# Designing a minibinder for a Nosema bombycis tRNA-intron lyase

The target is tRNA-intron lyase from Nosema bombycis, possibly just one domain of it, and the starting design is a 93-residue minibinder.

Target sequence: MVSLKSYAESLGFFVSDGFKYGVDLLLYTDHPSKVHSKYALLLDRNQSFFEIVAIQRVCCSVNKRLIFVKENEGKYEFYWIRRSINLNKKWDE

Starting design: NKKKRNYLYPYLELVKRFINEVLGDVKDPEAKEIKKELIEQAKKLKKAIKDPDASEDEIKKIIRKMDRLKLRVAKLLGIPDLDPLEFEPVNLN

Structure prediction before any mutation:
Amino acid sequence: MVSLKSYAESLGFFVSDGFKYGVDLLLYTDHPSKVHSKYALLLDRNQSFFEIVAIQRVCCSVNKRLIFVKENEGKYEFYWIRRSINLNKKWDE
Amino acid sequence: NKKKRNYLYPYLELVKRFINEVLGDVKDPEAKEIKKELIEQAKKLKKAIKDPDASEDEIKKIIRKMDRLKLRVAKLLGIPDLDPLEFEPVNLN
Repeated sequence: MVSLKSYAESLGFFVSDGFKYGVDLLLYTDHPSKVHSKYALLLDRNQSFFEIVAIQRVCCSVNKRLIFVKENEGKYEFYWIRRSINLNKKWDE
Repeated sequence: NKKKRNYLYPYLELVKRFINEVLGDVKDPEAKEIKKELIEQAKKLKKAIKDPDASEDEIKKIIRKMDRLKLRVAKLLGIPDLDPLEFEPVNLN
């Protein structure tokens, strides 16, 4: 299987480690000296619920899309994790 | 479209992690009842994912109930406000 980094590079992204955000990789649409990363990729390693929530909040606060990555049958599946504002709004009102 | 249910497996996995981490050792009778009901809804969702005749409205109703149960028990236990999470399959092209 191709590594997640190599796969992202094959799609045309510049890639760096995502350690400071608690994710595996950061993906840039241009050279990192010119732009901020757009996607934060988190490979599923059975992380705790609270860890995923915390990572999502950090990514949201710095305007990055958190992409949850699952390895299934030799292929990567990508899921954008978002907060559901409508349900939370309903409860706050 | 034809893959609109793939996001439900990561959602269901995250719910199972929530049950185990937050509700695994609860003593409060109300929290125990919410745990039981959340487990029942998770089983119902798992069945609905596999059923080609299950309607999208039925699945959304189950998800809304599960999200409300999670928020209710989090409030009961004094856990910080937890927005429900959504998963959207994406193509990183």

The binder sits against the target in two ways. Its first helix lays L14 and F18 on target F49, while E13 and R17 form salt bridges with target K70 and D44. Its tail runs alongside a target strand, making backbone hydrogen bonds to target F78, W80, R82 and S84, and finishes with L92 among aromatic side chains.

All structures and outcomes here are computed, with binding judged by a model's score for the interface and never by experiment. Each trial mutates the best design so far, the incumbent, and is compared with it.

## 1. What does P89S do in the tail strand?

Prediction: P89S is superior by the score. Serine rests against target Y79 just as proline does, and the binder loses contacts elsewhere, including that of F87 with target Y79, so packing does not explain the gain. A likelier reason is the backbone: proline is rigid, lacks an amide hydrogen and generally fits strands poorly. S89 is carried forward.

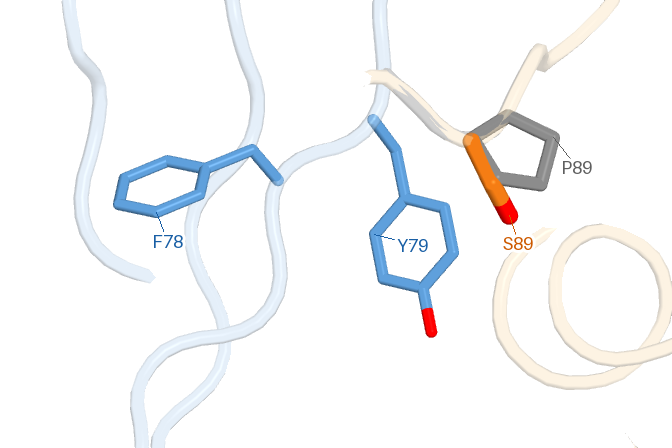
P89S beside target F78 and Y79, with the old side chain in gray, the new one in orange and target residues in blue. Each close-up shows one of several predicted models, with close polar atoms joined by dashes; the text goes by what most predictions agree on, which may be fewer bonds.

## 2. How does L85W fare at the start of that strand?

Prediction: L85W is far inferior by the score. Leucine lies against target Q56 and I81. Tryptophan keeps I81 and reaches target F49, I52 and V53, but binder L14 loses its hold on F49 and I52, and binder L82 shifts from target F50 to V53. The large ring seems to crowd out its own neighbors. L85 stays.

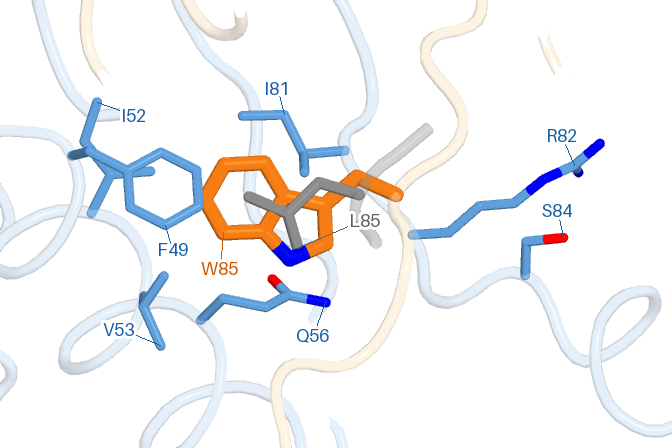
L85W with target F49, I52, V53, Q56 and I81.

## 3. What happens with P10V in the first helix?

Prediction: the mutation is expected to be helpful. Valine covers the same target rings as proline, F68 and Y79. Nearby, binder N6 picks up target Y79, though L14 slips off target F49. Replacing proline restores a backbone hydrogen bond donor, which may steady the helix while keeping a compact, nonpolar contact. V10 joins the incumbent.

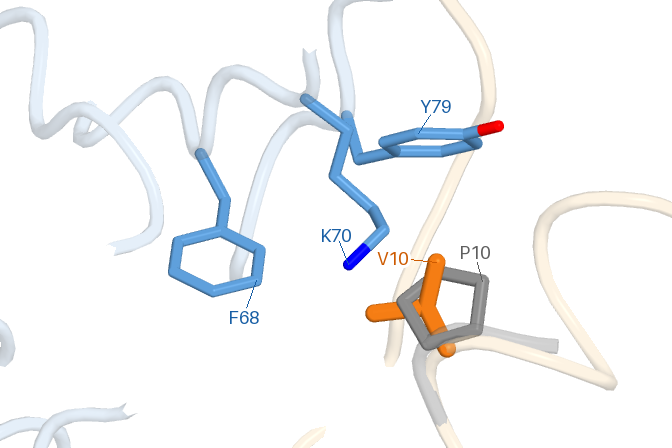
P10V near target F68, K70 and Y79.

## 4. What is the effect of F18L, further along the helix?

Prediction: F18L comes out much worse by the score. Both side chains pack against target F49, and binder L14 even regains that ring, while L92 loses target Y39. These shifts hardly account for so large a drop. Phenylalanine may offer a ring-to-ring fit that branched leucine cannot reproduce. F18 stays.

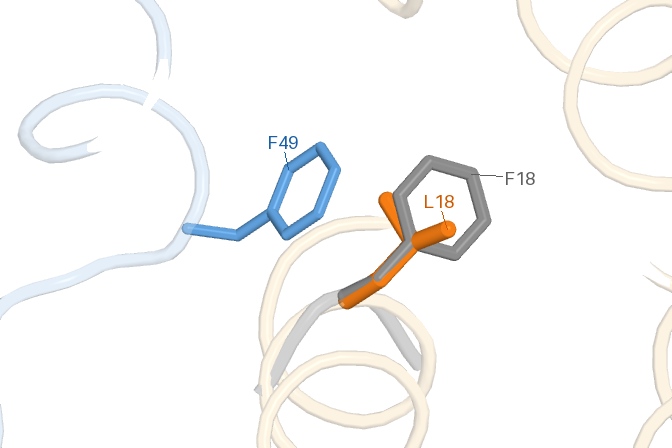
F18L next to target F49.

## 5. Does R68V change anything in the third helix?

Prediction: R68V is harmless in the model, but brings no gain. The long arginine lies against target W91, which the shorter valine only grazes. Binder L92 also loses target Y39. The W91 contact therefore looks dispensable, and the incumbent is unchanged.

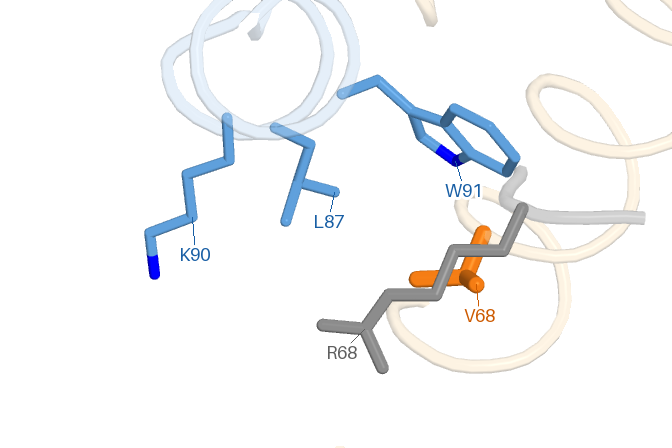
R68V with target L87, K90 and W91.

## 6. How does E21F play out in the first helix?

Prediction: the score marks E21F as very harmful. Glutamate hydrogen-bonds to the backbone of target F49 and lies against target F50. Phenylalanine does neither and merely brushes target N46. Although aromatic residues are close by, this spot appears to need a polar group that can accept a backbone hydrogen bond. E21 stays.

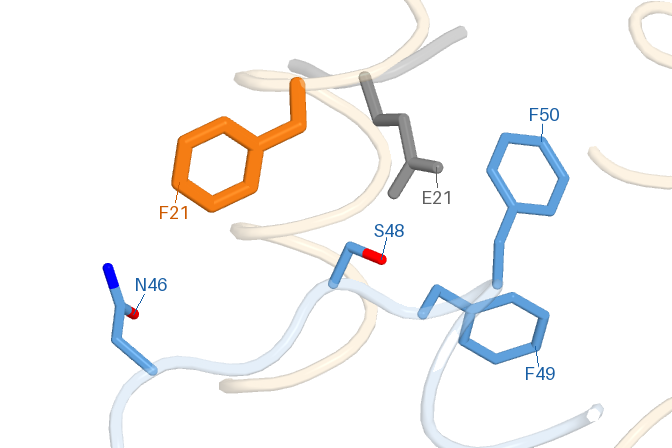
E21F among target N46, S48, F49 and F50.

## 7. What do E13D and L92F do together?

Prediction: the pair is superior by the score. In the first helix, aspartate keeps glutamate's salt bridge to target K70 and remains near the like-charged target D44. At the tail's tip, leucine touches target Y39 and F78, and phenylalanine adds target L11 and F13. Binder V90 also gains target W80, while R17 loses a hydrogen bond to target N46.

Better filling of an aromatic pocket is a plausible explanation, but neither mutation is tested alone. Both are carried forward.

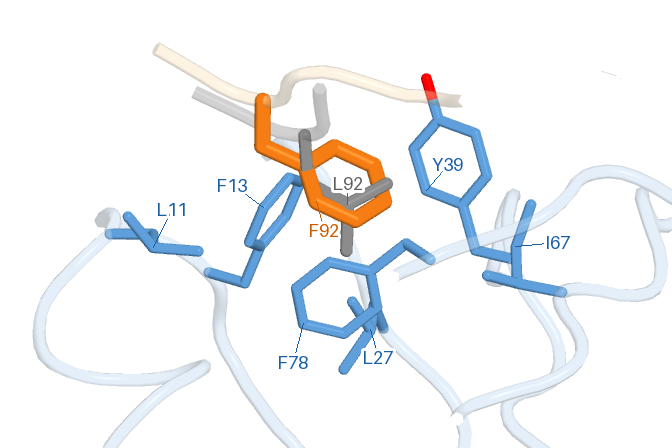
L92F with target L11, F13, Y39 and F78.

## 8. What about the loop mutations V26T and L82V?

Prediction: together they leave the score about level. Position 26 has no lasting contact with the target as valine or threonine. At 82, leucine touches target F49, and valine touches both F49 and F50. Elsewhere, binder E21 loses a hydrogen bond to the backbone of target F50. A smaller hydrophobic residue seems adequate at 82, but neither mutation is kept.

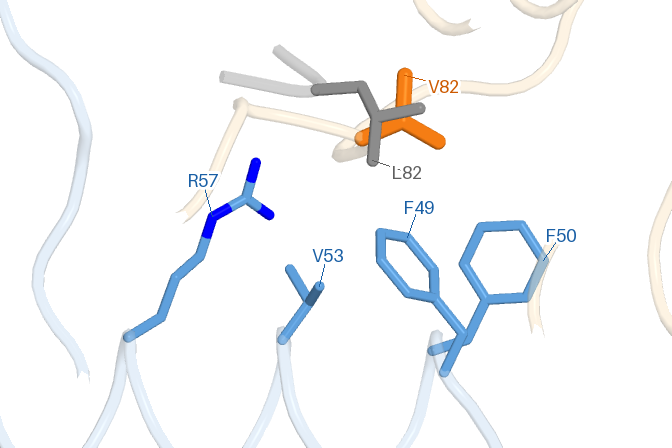
L82V near target F49, F50, V53 and R57.

## 9. What follows from D67K in the third helix?

Prediction: D67K is inferior by a wide margin. Aspartate sits against target W91, whereas lysine makes only glancing contact with target S84. Binder L14 also loses target I52, and E21 loses its bond to the F50 backbone.

Since R68V gives up most of its W91 contact harmlessly, charge reversal may matter more here. This stretch of the target carries R82 and R83, which could disfavor another positive charge. D67 stays.

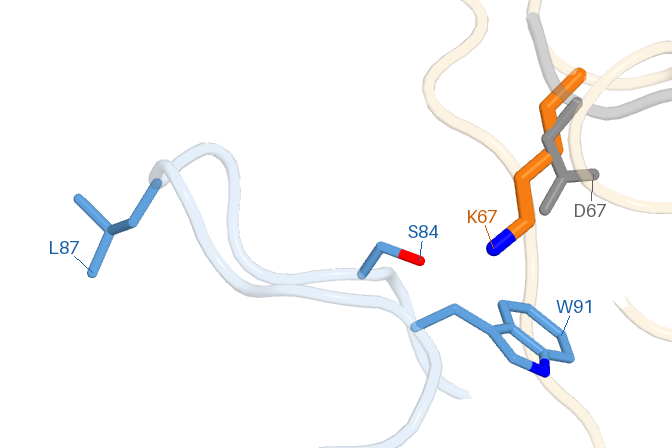
D67K with target S84, L87 and W91.

## 10. How do D83S and E88T affect the tail?

Prediction: the combination is harmful by the score. Serine trades aspartate's salt bridge with target R83 for a hydrogen bond. Threonine preserves the backbone pairing with target W80 but gives up glutamate's salt bridge to target R82. Removing negative charge opposite these arginines probably weakens the attraction, though this trial cannot divide the blame. Both mutations are dropped.

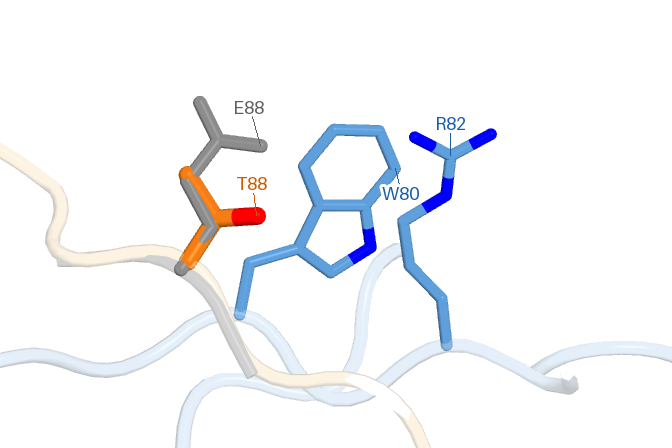
E88T beside target W80 and R82.

## 11. What does L14I do in the first helix?

Prediction: isoleucine is superior to leucine by the score. In the incumbent, L14 touches target I52, while I14 meets target F49 and F68. Binder D67 also gains contact with target L87. The two side chains are the same size, so the benefit probably comes from shape, with the earlier branch of isoleucine fitting the two rings better. I14 is carried forward.

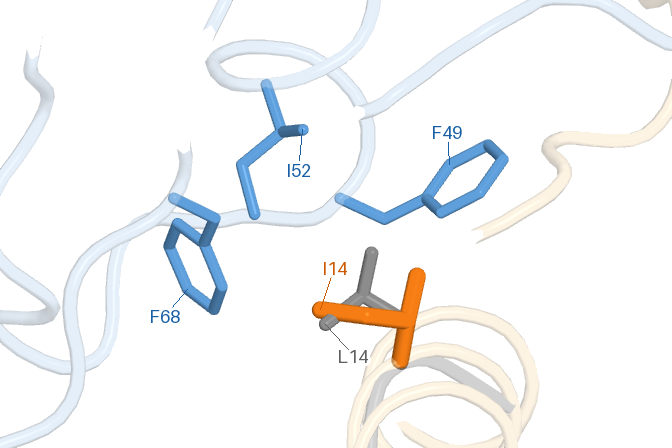
L14I with target F49, I52 and F68.

## 12. Does N1S matter at the amino terminus?

Prediction: N1S is neutral by the score. Neither asparagine nor serine holds a contact with the target, so exchanging these small polar residues has little to act on. The incumbent stands.

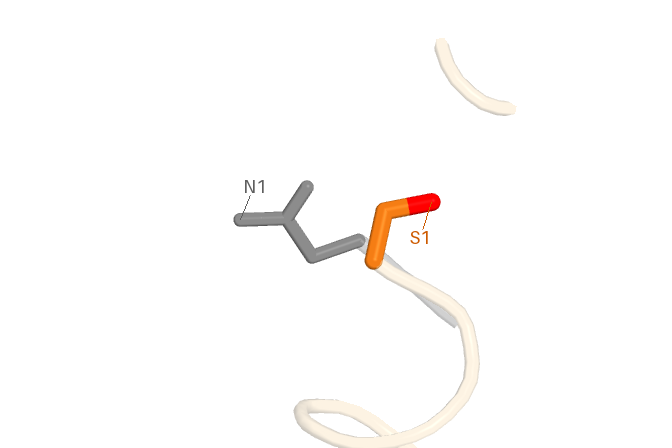
N1S, with no target residue close enough to draw.

## 13. What is the result of R17S in the first helix?

Prediction: R17S is severely harmful by the score. Arginine forms a salt bridge with target D44, lies along target N46 and hydrogen-bonds to the backbone of target Q47, despite the like-charged target K70 nearby. With serine, the model cannot place the binder reliably, so the new contacts are uncertain. Serine presumably lacks the reach and charge to engage this loop. R17 stays.

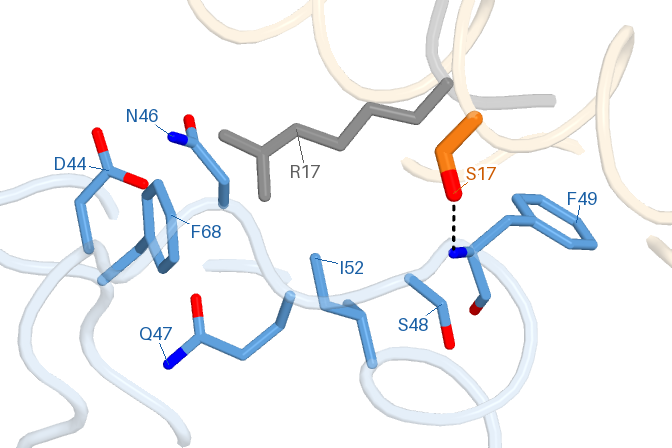
R17S with target D44, N46, Q47 and F49.

## 14. How do N6S and D83V fare together?

Prediction: the pair makes no real difference to the score. In the first helix, serine keeps asparagine's contact with target Y79 and adds a hydrogen bond to it. In the tail, valine still touches target R83 but loses the salt bridge and the contact with target N88.

The effects may cancel. Alternatively, the R83 bridge may be expendable, which would point toward E88T as the problem in trial 10. Neither mutation is kept.

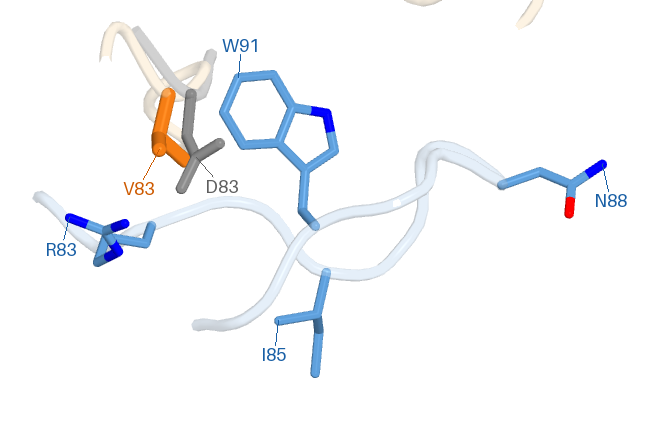
D83V near target R83, I85, N88 and W91.

## 15. What happens with F18G?

Prediction: F18G is inferior by the score. Phenylalanine rests on target F49, which glycine scarcely reaches, and glycine also tends to loosen helices. The drop is smaller than for F18L, albeit against a different incumbent, so lost bulk cannot be the whole story. Both results suggest a preference for the ring, and F18 stays.

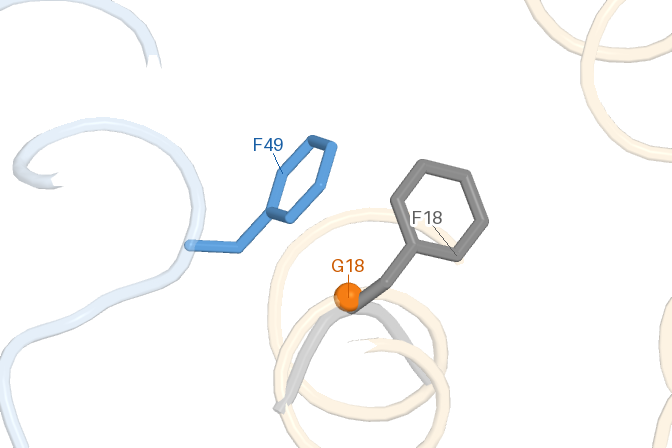
F18G next to target F49.

## 16. What does I39R do in the second helix?

Prediction: I39R is harmless, with the score essentially unmoved. Neither isoleucine nor arginine makes a sustained contact with the target, which probably explains why such a big chemical change goes unnoticed. The mutation is not kept.

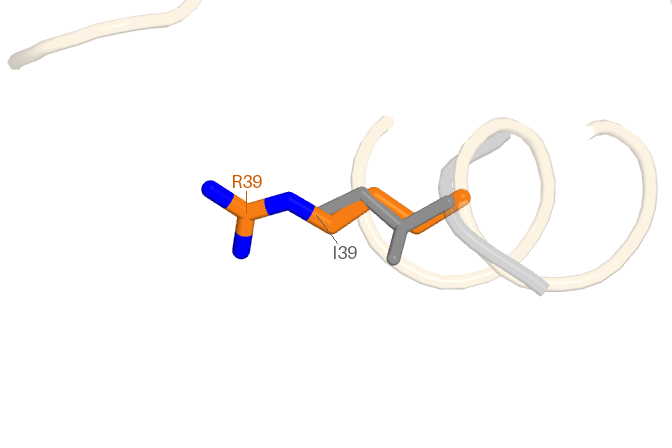
I39R, with no target residue within drawing range.

## The resulting design

The overall best is the design from trial 11, carrying P10V, E13D, L14I, P89S and L92F. It is far superior to the start by the score, and its interface is predicted with confidence.

Final design: NKKKRNYLYVYLDIVKRFINEVLGDVKDPEAKEIKKELIEQAKKLKKAIKDPDASEDEIKKIIRKMDRLKLRVAKLLGIPDLDPLEFESVNFN

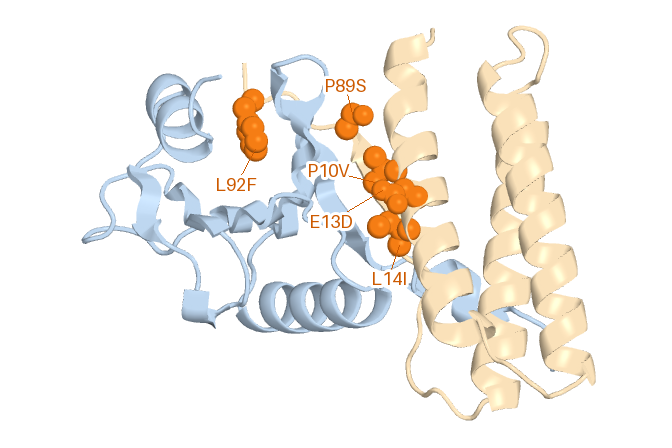
The whole final complex, with the target in pale blue, the binder in pale orange and side chains that differ from the start as orange spheres.

## What this target wants from a binder

The predictions favor a first helix with well-fitted nonpolar side chains: valine at 10 against target F68 and Y79, isoleucine at 14 against target F49 and F68, and phenylalanine at 18 on target F49. Around them, they favor arginine at 17 for the target's D44 loop and glutamate at 21 for the backbone of target F49. An acid at 13 pairs with target K70.

In the tail, they favor a strand that pairs with the target's backbone, with leucine at 85 and serine at 89. Acids at 86 and 88 face target R82 and look worth keeping, while the need for one at 83 is less clear. Phenylalanine at 92 suits the pocket of target L11, F13, Y39 and F78, though its gain is seen only alongside E13D.

The predictions argue against proline at binder positions 10 and 89, tryptophan at 85, lysine at 67, phenylalanine at 21, serine at 17, and leucine or glycine at 18. They are largely indifferent to the changes tried at binder positions 1, 26, 39, 68 and 82.